An antibody Fv on the helical and aromatic face of a gas vesicle protein

The binder, an antibody Fv, covers a mostly greasy face of the gas vesicle protein from Pseudomonas. Helices supply phenylalanines, leucines and a tryptophan, neighboring strands and loops add more aromatic rings, and a few charged residues sit among them. Structures and binding effects alike were computed, not measured in any experiment.

Target sequence: MQDHFLEGLISLVHNSPITFDITLTTPGGVIRGTLISTKEYFDRFAESFASAWPGEGGDVLRKSFNQWGDQRSVEGGFDAFVHLKNAHYLDGTGMFPVGPGVLWRGRVAEVSGYTLGQG

Starting binder, heavy (H:) and light (L:) chains: VH: QVQLPESGPRLVKPSETLSLTCSVSGESISTQFRAWTWIRQHPGKGLEWIGNIDFFGKTYYSPSLKTRLTISIDTSKNQFYLRLNSATAADTAVYYCARMIIGELDESQSIPSSMVWGQGTTVTVSS VL: DIVMTQSPLSLPVTPGEPASISCRSSQSLVNFLGLNLLDWYLQKPGQSPQLLIYLGSFRDSGVPDRFSGSGSGTYFTLKISRVEAEDVGVYYCMQGTRFPLTFGQGTKVEIK

Co-folded model of the target and the binder:
Amino acid sequence: MQDHFLEGLISLVHNSPITFDITLTTPGGVIRGTLISTKEYFDRFAESFASAWPGEGGDVLRKSFNQWGDQRSVEGGFDAFVHLKNAHYLDGTGMFPVGPGVLWRGRVAEVSGYTLGQG
Amino acid sequence: QVQLPESGPRLVKPSETLSLTCSVSGESISTQFRAWTWIRQHPGKGLEWIGNIDFFGKTYYSPSLKTRLTISIDTSKNQFYLRLNSATAADTAVYYCARMIIGELDESQSIPSSMVWGQGTTVTVSS
Amino acid sequence: DIVMTQSPLSLPVTPGEPASISCRSSQSLVNFLGLNLLDWYLQKPGQSPQLLIYLGSFRDSGVPDRFSGSGSGTYFTLKISRVEAEDVGVYYCMQGTRFPLTFGQGTKVEIK
Repeated sequence: MQDHFLEGLISLVHNSPITFDITLTTPGGVIRGTLISTKEYFDRFAESFASAWPGEGGDVLRKSFNQWGDQRSVEGGFDAFVHLKNAHYLDGTGMFPVGPGVLWRGRVAEVSGYTLGQG
Repeated sequence: QVQLPESGPRLVKPSETLSLTCSVSGESISTQFRAWTWIRQHPGKGLEWIGNIDFFGKTYYSPSLKTRLTISIDTSKNQFYLRLNSATAADTAVYYCARMIIGELDESQSIPSSMVWGQGTTVTVSS
Repeated sequence: DIVMTQSPLSLPVTPGEPASISCRSSQSLVNFLGLNLLDWYLQKPGQSPQLLIYLGSFRDSGVPDRFSGSGSGTYFTLKISRVEAEDVGVYYCMQGTRFPLTFGQGTKVEIK
């Protein structure tokens, strides 16, 4: 069964400059981050991943991931994934990683619950 | 520039545990899209991938060593470790640590290909 | 496991002449982006391996342009247009498509 409200939030960040802090319950654990569009996820992934590669092949990788993200960012389309920046896993002792969060994506169908806002 | 010196005992007795440390400098071990890797080279032979770990602690092990092998990470020390239990003479090799660039998009679509290697340390397993 | 097979295993060369090393994989090394996940490494005598070529054809920083990689899918070639004395060592191909990561047997290049 799909959650129309979560899908609406995903569509909103896909189609506008609005972002949300969100905490998701998933099989891998509880994860908190900033909800972002599919395009923003792949642009950030492309820059972060490709910049570590030596030489001209880094540019080929960057373009390949940018193009893939663009193909997945068709206007009005629904992505089966939720994307986060600055993501941290939460447990009873704190957040992991400590410091800057990571890029994260997960299947919408695997989200069993969520909380919006700073808390 | 990333440097990965290996350290640990150069002589290990049979049945004991082979333990090595890789000290990473020039880059945080907590960098996303990295696999911290162990590779070995037996005398006069080619290269054998042993396994790797990311900063979340996710591991992949060579099937031939899996039952004896532990790779671990300490992000506060910027180090990762190799533990190979029940050492035999067949474990005599030069051991390298390496930084591998790895991308996981979804499921198991890893792209591990570019490595920066340490200098290697020779471990002899002998009575 | 993906088996990587290099040929030849030994390659005596005359300085100034070309050299060619092949690498075959038991499965395609093309990933979902259409990229070939094949590296070439050189291990000079007494040194650790160092990256020469990645993604089948791209040179690492500082690698001379006399080195070139080509091929796709299951067959790859490393060429040295004019061999120099500093090119001696053992060349390895490696596949990066799935664990366990696997290397070719190595090709020893030496001056005859």

Residues are numbered sequentially along each chain as shown. In the starting model, the heavy chain's third loop lay over the target's helices (F42, F49, F65), its first two loops reached F96 and V102, and the light chain covered W68, L61 and the W53 to V60 stretch.

The first variant was H:F55N + L:L55F + L:D60L. In the parent sequence, H:F55 in CDR-H2 packed on the target's F96, P97 and V102, L:L55 in CDR-L2 packed on L61, and L:D60 only grazed P54. The variant was predicted to bind far worse, and the parent stayed. No reliable model of it was obtained, so its contacts are unknown. Polar asparagine is probably a poor substitute for an aromatic ring against F96 and V102, but the three substitutions cannot be separated.

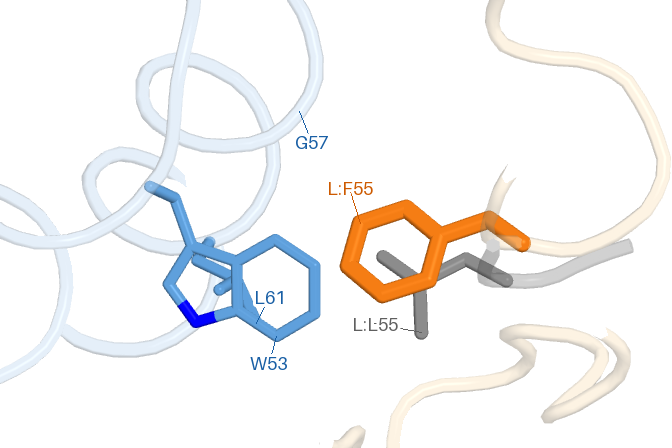
L:L55F near the target's W53, G57 and L61, with the old side chain gray, the new one orange and the target blue. Throughout, dashed lines are the polar contacts of just the one model drawn; the text goes by what most predictions agree on, which may be fewer bonds.

Next came H:F55Y + L:L35Y. H:F55 had the contacts just described, while L:L35 in CDR-L1 lay loosely beside the target's V60, L61 and S64. Predicted affinity fell, and the parent was kept. L:Y35 packed on all three neighbors and hydrogen-bonded to S64, but H:Y55 held no steady contact. The loss in CDR-H2 may have outweighed the light-chain gain.

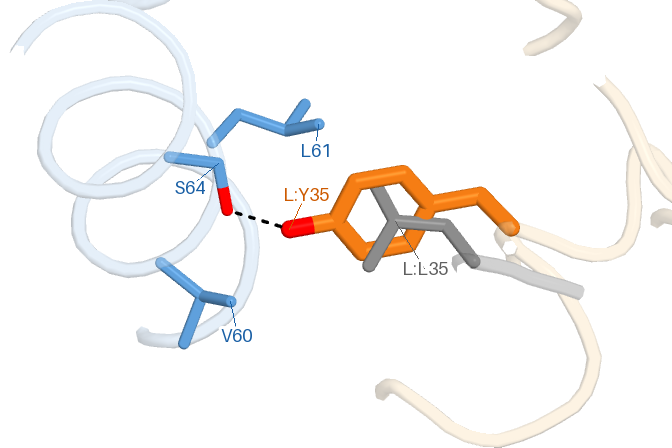
L:L35Y beside the target's V60, L61 and S64.

The variant H:Q32E + H:G57R + L:R98Q followed. H:Q32 in CDR-H1 packed on the target's V102, and its side chain hydrogen-bonded to the backbone of L103; H:G57 in CDR-H2 and L:R98 in CDR-L3 had no steady contact. This variant ranked better and became the new parent sequence. H:E32 kept both interactions, H:R57 now packed on F96, and L:Q98 still touched nothing steadily. Nearby, H:F55 kept only V102, while H:F56 exchanged F96 for W104. Arginine's long side chain, covering an aromatic ring that glycine could not, may have helped, though the effect was not isolated.

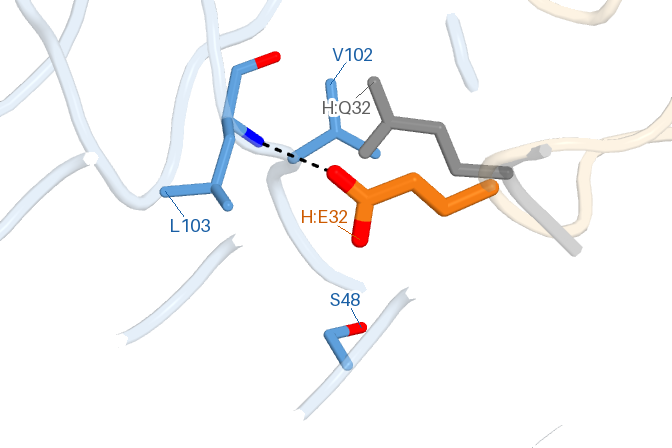
H:Q32E with the target's S48, V102 and L103.

From that parent, H:S30L + H:F55G + L:F32L was tried. H:S30 in CDR-H1 packed on the target's P97, H:F55 on V102, and L:F32 in CDR-L1 on W68. It ranked far worse and was not carried forward. H:L30 gained F96 alongside P97, and L:L32 kept W68, but H:G55 touched nothing steadily. H:F56 lost W104 and H:L105 lost F42, despite a new salt bridge from H:E107 to R107. Removing the side chain at H:55 plausibly left a gap beside V102.

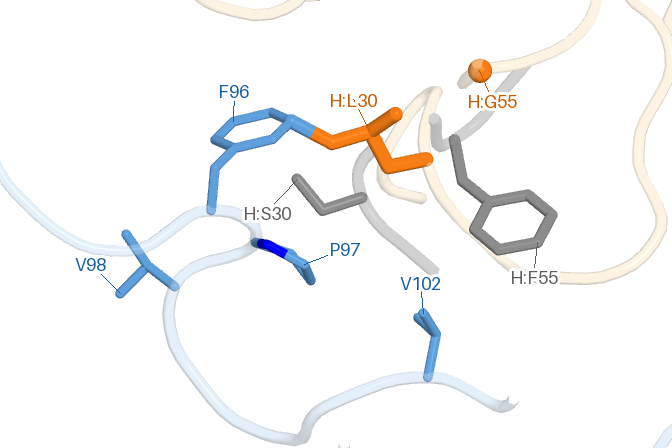
H:S30L and H:F55G near the target's F96, P97, V98 and V102.

H:F55Y + H:S113G was made on the same parent. H:F55 packed on the target's V102, and H:S113 in CDR-H3 merely brushed W53. The variant was predicted to bind better and became the parent sequence. H:Y55 kept V102 and H:G113 still brushed W53, while H:D106 formed a salt bridge with R107 and L:F32 added F65. Tyrosine preserves the aromatic ring, which may explain why it was tolerated here; which substitution brought the gain is unresolved.

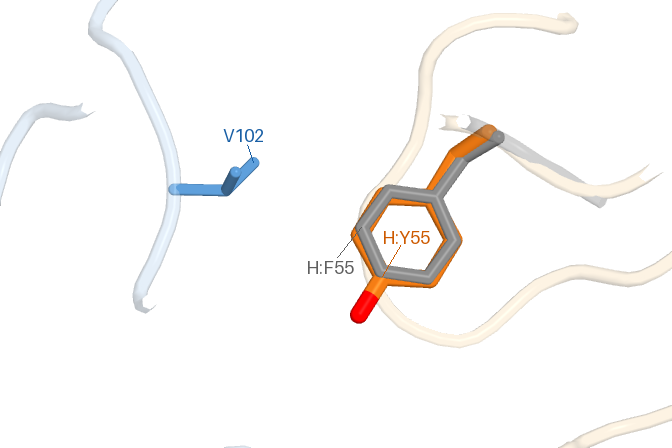
H:F55Y against the target's V102.

The variant H:S30N + H:E32Y + L:L33Y altered both first loops. H:S30 packed on the target's P97, H:E32 packed on V102 and hydrogen-bonded through its side chain to the backbone of L103, and L:L33 packed on F65 and W68. Predicted affinity fell sharply, so the parent remained. H:N30 lost its contact, H:Y32 kept V102 but not the hydrogen bond, and L:Y33 kept both aromatic neighbors. H:F56 lost Y89, P97 and W104 while gaining F96; H:Y55 also reached P97, and L:L55 reached W53. The lost hydrogen bond is one likely contributor among three changes.

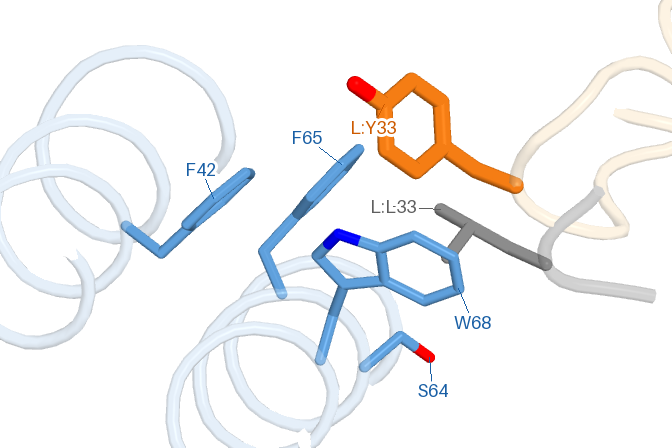
L:L33Y among the target's F42, S64, F65 and W68.

In H:Y55M + H:I111V, the parent's H:Y55 packed on the target's V102, and H:I111 in CDR-H3 on F49, W53 and F65. The variant ranked worse, leaving the parent in place. H:M55 touched P97 as well as V102, but H:V111 no longer reached W53, H:F56 lost P97 and W104, and H:R57 lost F96. New contacts from H:Q109 to W68 and L:L33 to S64 did not compensate. Valine's smaller side chain probably accounts for the lost W53 contact.

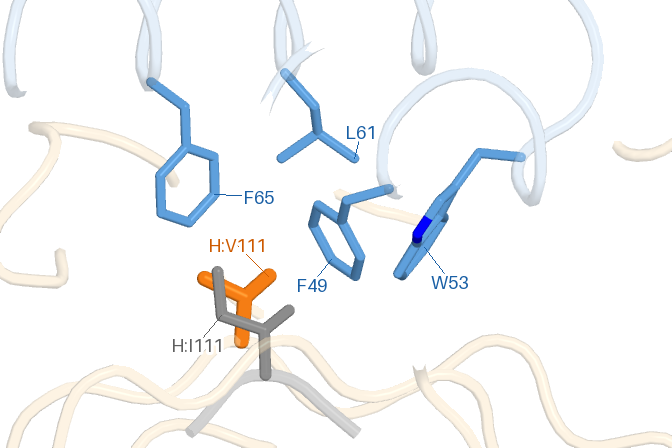
H:I111V near the target's F49, W53, L61 and F65.

L:L33V + L:R59M involved L:L33, packed on the target's F65 and W68, and L:R59 in CDR-L2, which only skimmed P54. Predicted affinity was essentially unchanged, and the parent was retained. L:V33 kept both rings and added S64; L:M59 had no steady contact. Valine is smaller than leucine but still greasy, which may be enough here.

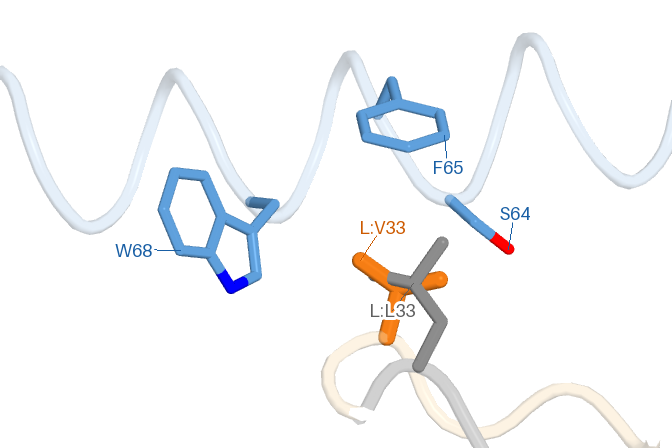
L:L33V with the target's S64, F65 and W68.

The variant H:P112E + L:L33H replaced H:P112 in CDR-H3, which brushed the target's W53, and L:L33, again on F65 and W68. It was predicted to bind far worse, and the parent stood. H:E112 made no steady contact, though L:H33 kept both rings. H:E32 gained a hydrogen bond to S48 and L:L55 gained W53, but H:L105 lost F42, W68 and its backbone hydrogen bond to R105. Adding polar groups to a greasy area may have been costly, but the responsible substitution is unclear.

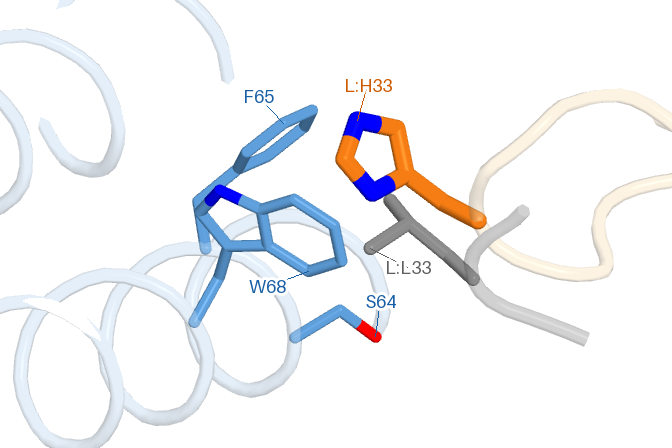
L:L33H beside the target's S64, F65 and W68.

H:D106K + L:F32M came next. H:D106 in CDR-H3 formed a salt bridge with the target's R107, and L:F32 packed on F65 and W68. The variant ranked far worse and was set aside. H:K106 had no steady contact, L:M32 kept only W68, and H:L105 lost F42 and F45, although H:E107 paired with R107. Lysine brings positive charge toward an arginine, so repulsion is a plausible part of the cost.

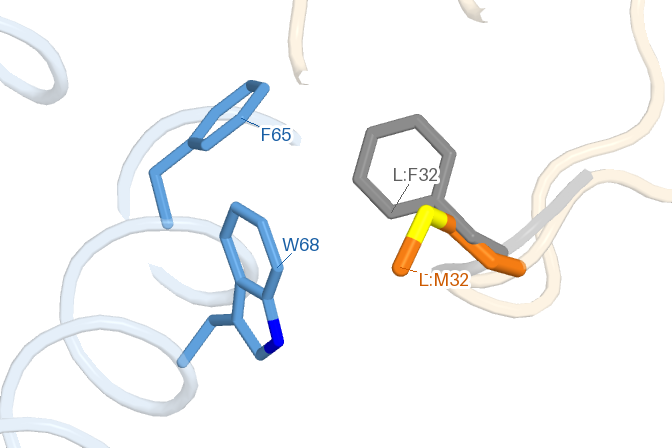
L:F32M near the target's F65 and W68.

H:F56K + L:Y54G removed two aromatic rings. H:F56 in CDR-H2 packed on the target's Y89, P97, V102 and W104; L:Y54, a framework residue, packed on W53, P54 and G57, with side-chain hydrogen bonds to the backbone of P54, G57 and G58. Predicted affinity dropped a long way, and the parent was kept. H:K56 only grazed Y89 and F96, and L:G54 held nothing. Small gains from H:S114 to P54, L:L33 to S64 and L:L55 to W53 did not make up for this. Losing both large contact surfaces is the likely reason.

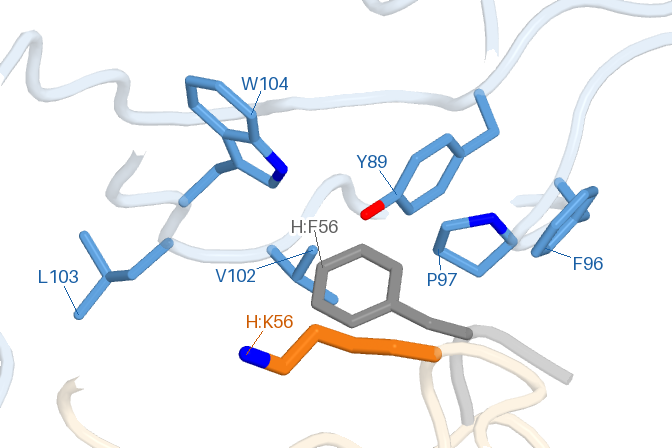
H:F56K among the target's Y89, F96, P97, V102, L103 and W104.

With H:Y55W + H:G103W, two tryptophans entered. H:Y55 packed on the target's V102, and H:G103 in CDR-H3 lightly touched F45 and F49. The variant was predicted to bind far worse, and the parent did not change. H:W55 kept V102. H:W103 packed on F42, F45, F49 and F65 and hydrogen-bonded to Y41, but H:L105 lost F42, F45 and F65. The bulky newcomer at H:103 probably displaced that leucine.

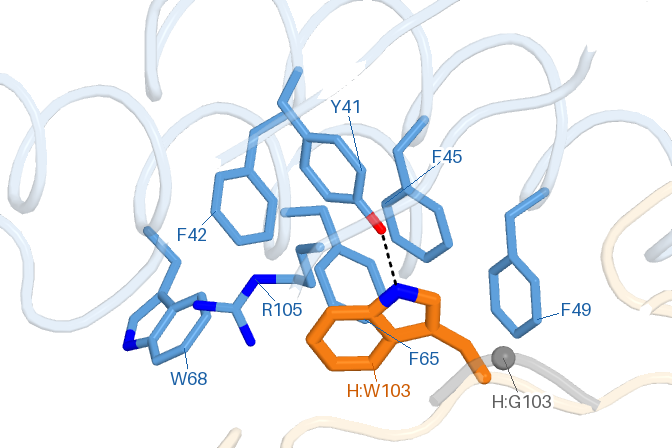
H:G103W with the target's Y41, F42, F45, F49, F65, W68 and R105.

H:G103A + H:G113S was a smaller change, with H:G103 lightly touching the target's F45 and F49, and H:G113 brushing W53. It ranked worse, and the parent held. H:A103 packed on F45 and F49, and H:S113 still brushed W53, but H:I111 lost W53 and L:F32 lost F65. Even a methyl group at H:103 may have disturbed the loop, though the serine could share the blame.

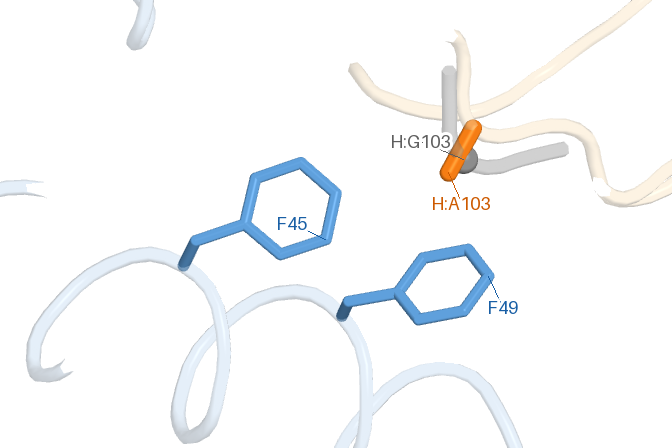
H:G103A against the target's F45 and F49.

H:G103A + H:L105F + H:S114E also changed CDR-H3. H:G103 had its light touch on the target's F45 and F49; H:L105 packed on F42, F45, F65 and W68, with a backbone hydrogen bond to R105; and H:S114 packed on W53. Predicted affinity fell, so the parent was not replaced. H:A103 packed on F45 and F49, and H:E114 kept W53. H:F105, however, lost W68 and the backbone hydrogen bond, H:D106 lost its salt bridge with R107, H:I111 lost W53 and L:F32 lost F65. The larger phenylalanine may fit less well than leucine, but the effects remain entangled.

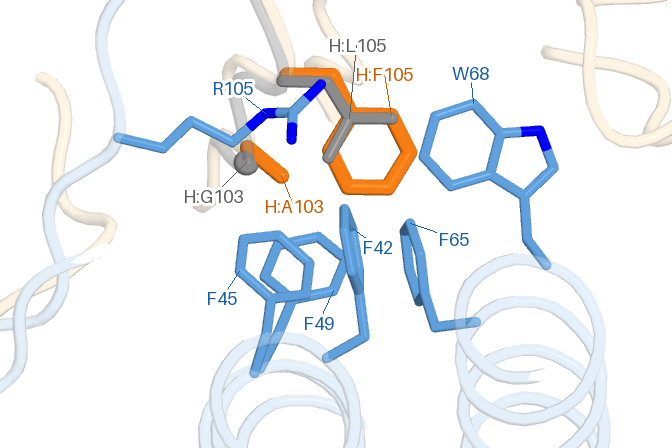
H:L105F and H:G103A near the target's F42, F45, F49, F65, W68 and R105.

The best design was therefore the parent that emerged from H:F55Y + H:S113G, which also carried H:Q32E, H:G57R and L:R98Q. It was predicted to bind far better than the starting binder.

Final binder, heavy and light chains: VH: QVQLPESGPRLVKPSETLSLTCSVSGESISTEFRAWTWIRQHPGKGLEWIGNIDYFRKTYYSPSLKTRLTISIDTSKNQFYLRLNSATAADTAVYYCARMIIGELDESQSIPGSMVWGQGTTVTVSS VL: DIVMTQSPLSLPVTPGEPASISCRSSQSLVNFLGLNLLDWYLQKPGQSPQLLIYLGSFRDSGVPDRFSGSGSGTYFTLKISRVEAEDVGVYYCMQGTQFPLTFGQGTKVEIK

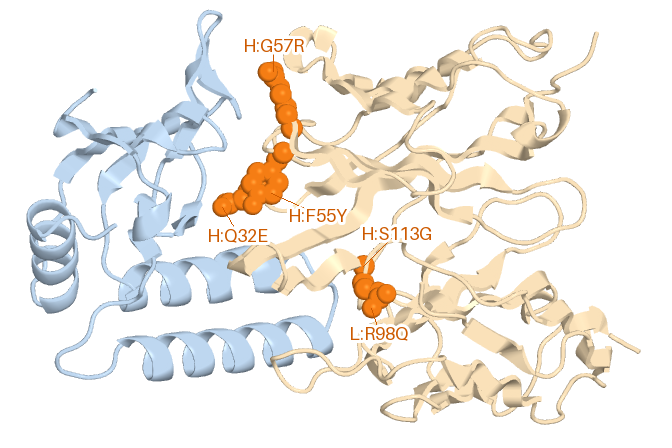
The whole final complex, with the target pale blue, the binder pale orange and the side chains that differ from the start shown as orange spheres.

For this target, the predictions favor greasy and aromatic side chains set against its exposed rings, with a few well-placed polar groups. In the heavy chain, they favor an aromatic H:F56 over Y89, P97, V102 and W104, and tyrosine at H:55 on V102, although that substitution ranked worse in one setting and better in another. H:E32 suits the backbone of L103, H:R57 covers F96, and H:D106 pairs with R107. H:L105 and H:I111 fill the surface between the helices, where leucine and isoleucine look preferable to the alternatives tried. Glycine at H:103 seems best left alone, since both alanine and tryptophan appeared only in variants that ranked worse. In the light chain, L:F32 and L:Y54 cover W68 and the W53 to G58 stretch, while L:33 appears to accept leucine or valine; tyrosine and histidine there came only in far worse variants. Positive charge facing R107, polar replacements for greasy contacts and lost aromatic rings are best avoided. Most of these lessons come from combined substitutions, so they are leads to test one at a time. One possible weak spot remains: H:E107 sits close to the target's E110, which carries the same charge.